Client: The target is Topology modulation protein, with this sequence: MGPPDSRTSLRWSTMKKVAIVGCGGSGKSHVARELGRILDAPVTHLDAAFYDDEWNALPMDKFTDVQRELVAQPRWVIDGNYNLPLQVRLEACDTVVLMDVSTVAALYGIFSRQIRHGAGHKGNGVHNRIHWGVIKYVATYRRKMRPRVMAKIEEFGSGTDVVLLANRRQTRRWLRKVAAEQS

The starting binder is: MEEEYEKREEKVVKYMMKFFPLAMKKLKENGKQEELEELLYDLTLEMEEAIEYGKNAEKVYEKYKEKIEKL

Predicted structure:
């Protein structure tokens, strides 16, 4: 009786349609670009996809139509926040990647940006209120928003592979595994 | 064990939220941007260790508060 065949390395060989979700500061755009290269798949960053050349936001109906067209393609990687219709991506993806970065790492990203850029560049009073609200949002993200995202995955992503990436080491390791399985 | 991890995380977040205004105040006073970014990075690494290994987050905060005051 010989040893059993290894089955540990082929889970990602059929990955084609990937939704990437995470809070600000999480690195989701970097992961999206790397996956697009590895999978030879078009990459969409939803913020960029839904502004015209003059940075005006697209109407919601056109935004929805564009997203539906993107997910109808045979291969895709889309990163986007939960504020956009996540259901559209979840119903069409085979894999959802949650950038489950620690709250501390997300706060570092926000604080580092503020130190690097100072207090911002417009709207002094409005800027101060938005700044504090964003900090509170990130500080409570795992407790408040992560369960809501997981619930949507459960509701609309039945049969989807779920990947949680908590840090750069895990991310790099996972991306290498995905790349190896494409050969 | 997950509840214990979450309690340590909450405490660390509290101290990181206390640290940030100190850093911004120092930035306004003397513009030590690179030094403040370096302190923030080092603080973050030690706070992650406080969560992972149960180190005292208050002592980590006091260490970096003192370092900021010396800038």
């Amino acid at each position: 009786m010989g040893p059993p065949d290894s089955r540990t390395s082929l889970r990602w060989s059929t990955m084609k349609k990937v939704a990437i979700v995470g809070c600000g500061g999480s690195g989701k755009s970097h992961v999206a670009r790397e996956l697009g290269r590895i999978l030879d798949a078009p990459v969409t960053h939803l913020d960029a996809a839904f502004y015209d050349d003059e940075w005006n936001a697209l109407p919601m109906d056109k935004f929805t139509d564009v997203q539906r067209e993107l997910v109808a393609q045979p291969r895709w990687v889309i990163d986007g926040n939960y504020n956009l219709p996540l259901q559209v991506r979840l119903e069409a993806c085979d894999t959802v990647v949650l950038m489950d970065v620690s709250t501390v790492a997300a706060l570092y990203g926000i604080f580092s940006r503020q130190i690097r850029h100072g207090a911002g560049h417009k709207g002094n009073g409005v800027h101060n209120r938005i700044h504090w609200g964003v900090i509170k949002y990130v500080a409570t993200y795992r407790r408040k928003m992560r369960p809501r995202v997981m619930a949507k995955i459960e509701e609309f992503g039945s049969g989807t592979d779920v990947v949680l990436l908590a840090n750069r080491r895990q991310t790099r390791r996972w991306l290498r595994k995905v790349a190896a399985e494409q050969s | 064990m997950e509840e214990e991890y979450e309690k340590r995380e909450e405490k660390v977040v509290k101290y990181m939220m206390k640290f940030f205004p100190l850093a911004m105040k120092k930035l306004k006073e003397n513009g030590k941007q690179e030094e403040l970014e370096e302190l923030l990075y080092d603080l973050t690494l030690e706070m992650e260790e406080a969560i992972e290994y149960g180190k005292n987050a208050e002592k980590v905060y006091e260490k970096y508060k003192e370092k900021i005051e010396k800038l």

Consultant: Every structure and outcome here comes from computational prediction, with nothing measured in a lab.

Client: Pick the right word for the L36I design's predicted binding: stronger or weaker?

Consultant: Neither; about equal, so the starting binder remains the parent. Binder L36, in helix 2, rests against target I115, while isoleucine only grazes it. That contact seems to matter little.

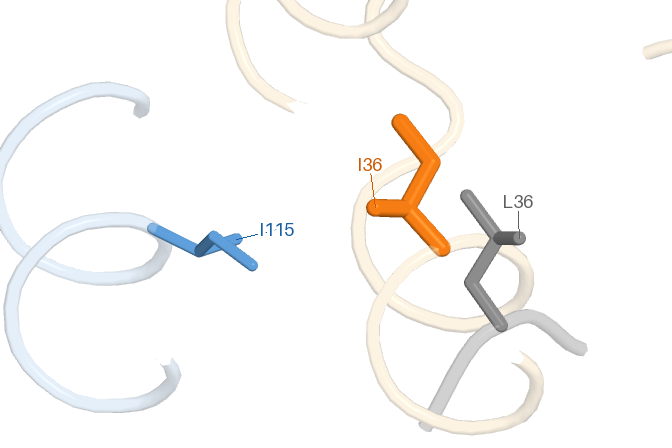
L36I beside target I115, with the old side chain gray, the new one orange and target residues blue. The close-ups each come from a single predicted structure, whose polar contacts are dashed; the text counts only contacts that most of the models share.

Client: Rate P21A, K28R and Q33L together: do they help, hurt or leave things unchanged?

Consultant: They help in the prediction, and this design becomes the parent. Binder Q33, in helix 2, only skims target I115 and R116, whereas leucine settles against I115 and A119, a nonpolar patch that plausibly suits it better. Binder positions 21 and 28 have no lasting target contact before or after, though replacing proline may steady helix 1. No single edit can take the credit.

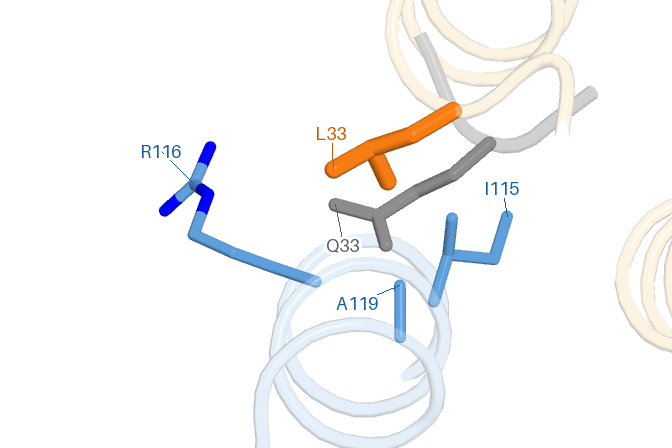
Q33L with target I115, R116 and A119.

Client: Assuming a design with V13H and I51L were built, would it beat the parent at binding?

Consultant: Probably not; it is predicted to fall short, so the parent stays. Binder V13, in helix 1, lies against target L107 and A139. Histidine keeps both and adds a hydrogen bond to target T103, but its polar ring may fit poorly among those nonpolar neighbors. Binder position 51 just brushes target V104 either way. The contacts don't clearly explain the loss.

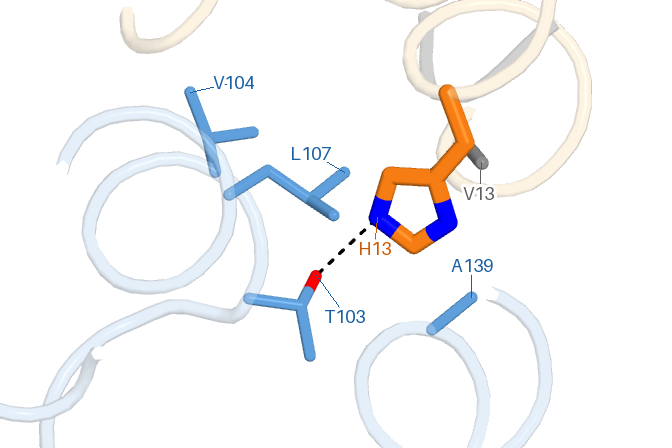
V13H with target T103, V104, L107 and A139.

Client: What is your verdict on E9K with E37F: a help, a hindrance or neither?

Consultant: A large predicted hindrance, and both are dropped. In the parent, binder E9 hydrogen-bonds to target T103, and binder E37 forms a salt bridge with target R116. The edited binder cannot be placed reliably, so its contacts are unknown. Removing two acids and adding a lysine may be a poor match for a surface bearing arginines.

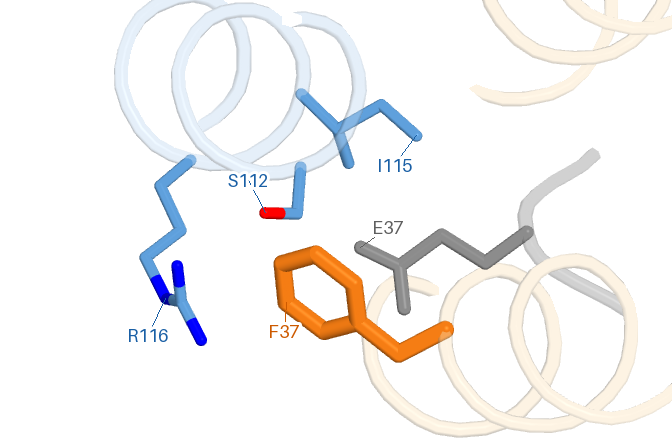
E37F with target S112, I115 and R116.

Client: Does the M17T design bind the target more tightly than the parent does?

Consultant: Yes, more tightly by prediction, and it is the new parent. Binder M17, in helix 1, presses on target W132 and I135. The shorter threonine only just reaches those two and F111. Less contact doesn't explain a gain, though methionine may be slightly too bulky there.

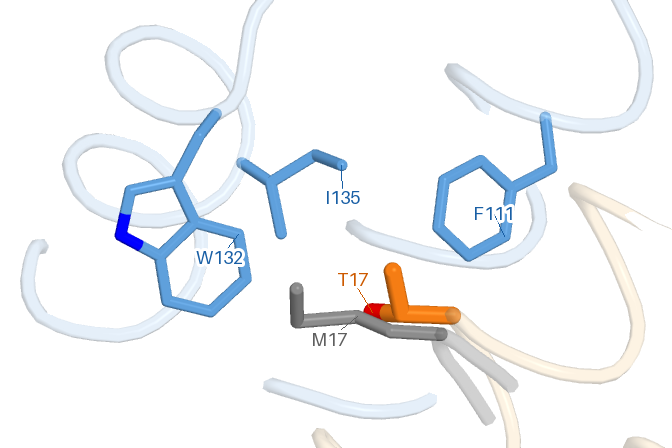
M17T with target F111, W132 and I135.

Client: Which word fits binding with E10K and F20A: stronger or weaker?

Consultant: Weaker, as modelled, so neither carries forward. Binder F20, in helix 1, nestles among target F111, Q114, I115 and I130, and alanine keeps only F111. Binder E10 has no stable contact, while lysine puts a positive charge at the edge of target R143. Lost aromatic packing is a likely cause, but repulsion could contribute.

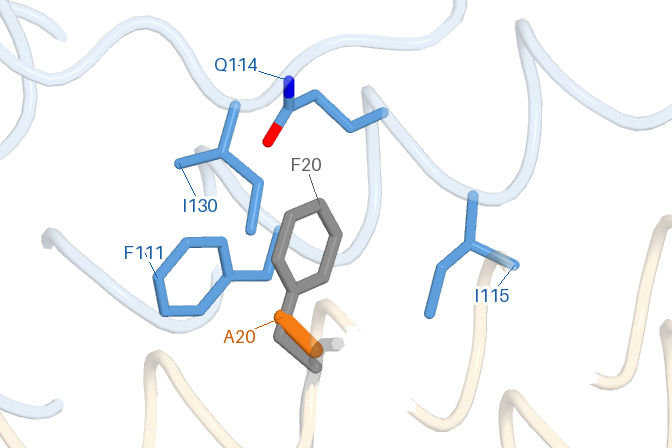
F20A with target F111, Q114, I115 and I130.

Client: Rate E9Q, M16W and T44M as a set: helps, hurts or neutral?

Consultant: Hurts, by a wide predicted margin, so the parent stands. Binder Q9 keeps the hydrogen bond to target T103 but trades a salt bridge with R143 for a hydrogen bond to A139's backbone. Binder W16 adds target Y108 to methionine's V104, L107 and F111, and binder M44 adds target A105 to threonine's V104 and Y108. The two larger side chains may crowd the same patch, or the lost charge may matter. Extra contacts need not mean a better fit.

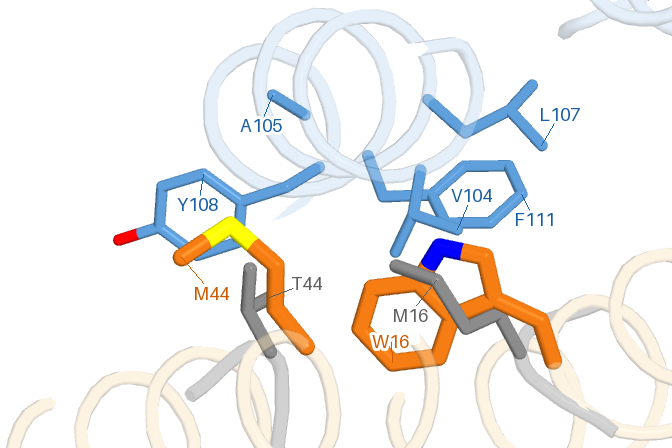
M16W and T44M with target V104, A105, L107, Y108 and F111.

Client: If a design with T17N and L27F were made, would it outdo the parent?

Consultant: Probably not; it is expected to fall far short and is set aside. In the parent, binder T17 lightly meets target F111, W132 and I135, and binder L27, also in helix 1, leans on target I115. The new design has no dependable placement to inspect. Asparagine may weaken the helix, or phenylalanine may be too large beside I115.

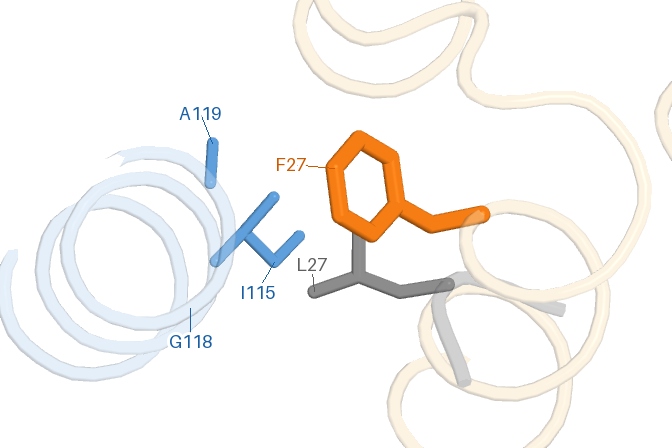
L27F with target I115, G118 and A119.

Client: Your verdict on F20Y with L40Y: a help, a hindrance or neither?

Consultant: A major hindrance to predicted binding, so the parent is kept. Binder Y20 has the same target partners as phenylalanine but brings a hydroxyl into mostly nonpolar surroundings. Binder L40, in helix 2, sits against target Y108, F111 and S112, and tyrosine swaps S112 for I115. Burying hydroxyls or adding bulk could be costly, though this pair cannot show which edit matters.

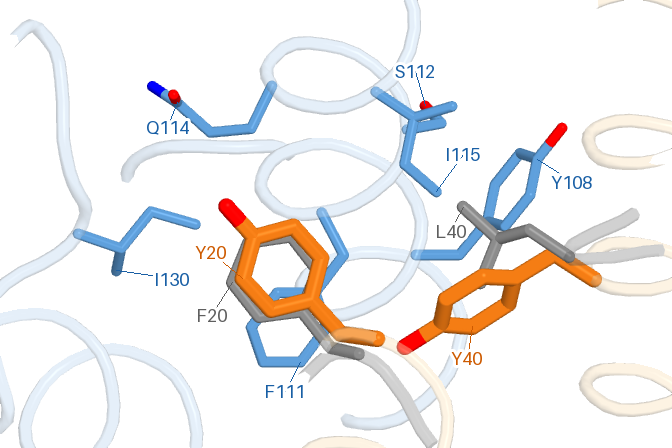
F20Y and L40Y with target Y108, F111, S112, Q114, I115 and I130.

Client: Does a design with K32G and T44K bind more tightly than the parent?

Consultant: Yes, tighter binding is predicted, and both edits carry forward. Binder T44, in helix 2, contacts target V104 and Y108, and the longer lysine also reaches A105. Binder position 32 lies in a loop and has no lasting target contact with either residue, though glycine may ease the turn between the helices. Either edit could be responsible.

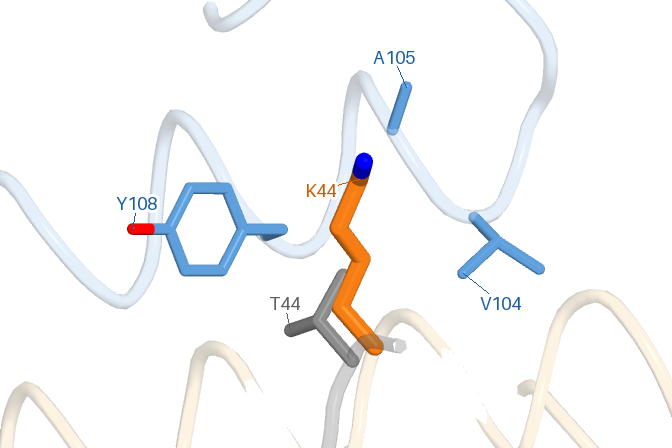
T44K with target V104, A105 and Y108.

Client: Pick the word for binding with M1G and I51V: stronger or weaker?

Consultant: Stronger, as computed, making this the parent. Binder position 1 has no steady hold on the target before or after. Binder I51, in helix 2, rests on target V104, which the smaller valine hardly reaches, and binder K44 loses its V104 contact too. The contacts don't account for this gain.

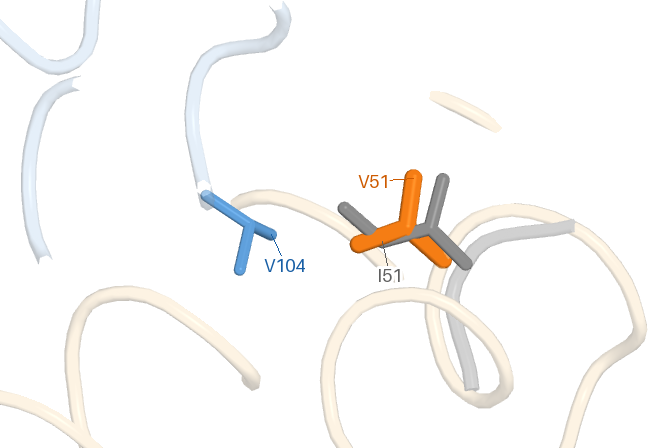
I51V with target V104.

Client: Supposing V12K and K44E were built in, would that design beat the parent?

Consultant: Probably not; it is predicted to fall far behind, and both edits are discarded. In the parent, binder V12, in helix 1, grazes target V104, and binder K44 lies along target A105 and Y108. No trustworthy arrangement emerges for the new design. This largely nonpolar patch may resist a new charge at 12, or a glutamate at 44, which holds its charge on a shorter stem than lysine does.

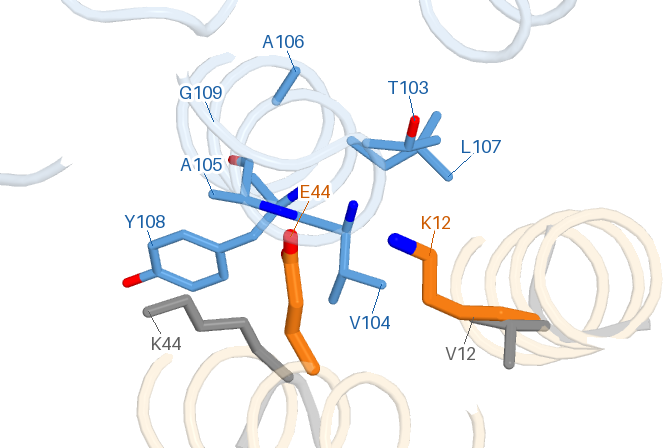
K44E and V12K, laid onto the parent's pose, with target T103, V104, A105, A106, L107, Y108 and G109.

Client: And L40Y alone: a help, a hindrance or neither?

Consultant: A predicted hindrance, so leucine stays. Binder Y40 keeps leucine's contacts with target Y108, F111 and S112 and adds I115, so the trouble is probably the ring's size or polarity. The drop is smaller than with F20Y included, hinting that F20Y has its own cost, although the parents differ.

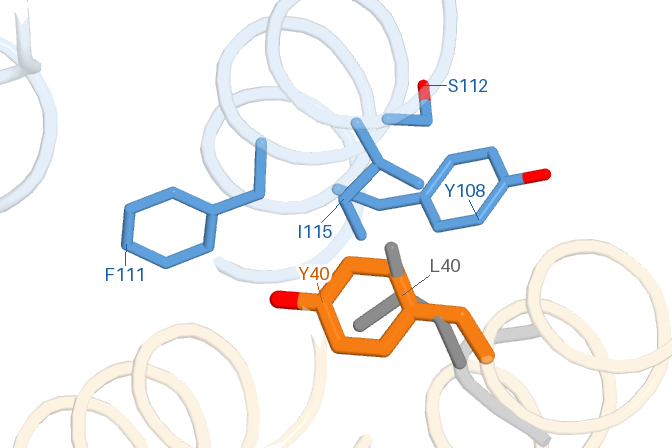
L40Y with target Y108, F111, S112 and I115.

Client: Does the K44T design bind more tightly than the parent?

Consultant: No, about as tightly in the prediction, so the parent keeps K44. Threonine holds on to target Y108 and gives up A105, while binder E48 regains a hydrogen bond to target S102. Since this reversal changes so little, the earlier gain may owe more to K32G than to T44K.

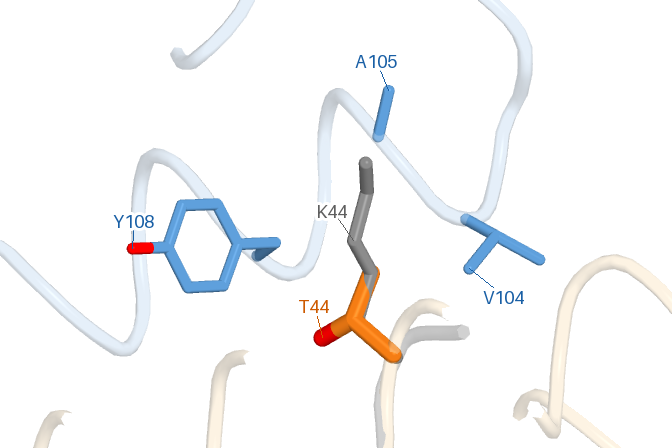
K44T with target V104, A105 and Y108.

Client: With L40A, Y41F and E48S, is binding stronger or weaker?

Consultant: Weaker by prediction, and none is kept. All three lie in the binder's helix 2. Alanine at 40 loses target F111 and S112 and scarcely meets Y108. Binder F41 still rests on target Y108 as tyrosine does, while binder S48 keeps only a trace of glutamate's contact with target V104. Lost packing at 40 and 48 is the likeliest explanation, though no edit is isolated.

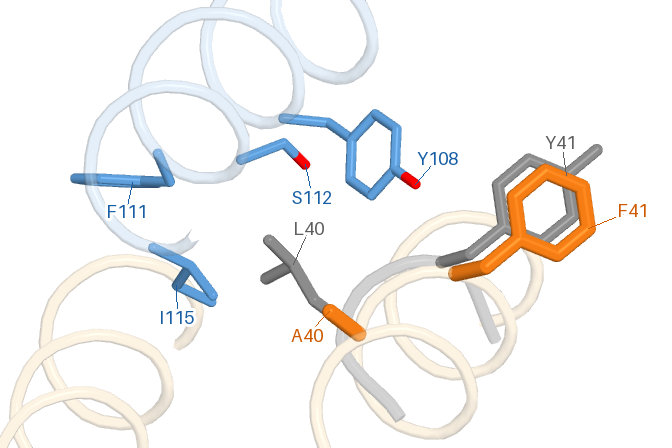
L40A and Y41F with target Y108, F111, S112 and I115.

Client: Which design is best overall?

Consultant: The one carrying M1G, M17T, P21A, K28R, K32G, Q33L, T44K and I51V. It is predicted to bind far better than the start, with a confidently modelled interface. Its sequence is: GEEEYEKREEKVVKYMTKFFALAMKKLRENGGLEELEELLYDLKLEMEEAVEYGKNAEKVYEKYKEKIEKL

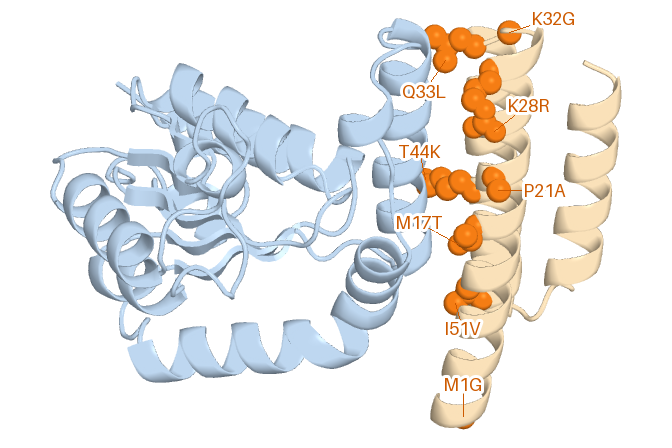
The whole final complex, with the target pale blue, the binder pale orange and side chains that differ from the start as orange spheres.

Client: What does this target want from a binder?

Consultant: The predictions favor well-sized nonpolar side chains along the target's helical stretch from V104 to A119. At the center, binder F20 meets target F111, Q114, I115 and I130, and binder L40 meets target Y108, F111 and S112. Binder M24, L27 and L33 gather around target I115. Toward the other end, binder V13 and M16 share target L107, and binder Y41 and K44 cover target Y108, with threonine serving about equally at 44. Glutamates line the edges, with binder E9 hydrogen-bonding to target T103, binder E37 against target R116 and binder E48 against target V104. Threonine is favored over methionine at binder position 17.

The predictions disfavor tyrosine at binder position 40. Less certainly, because those edits come in groups, they argue against alanine at 20 or 40, tyrosine at 20, extra bulk at 13, 16 or 27, removing the acids at 9 and 37, and pairing lysine at 12 with glutamate at 44.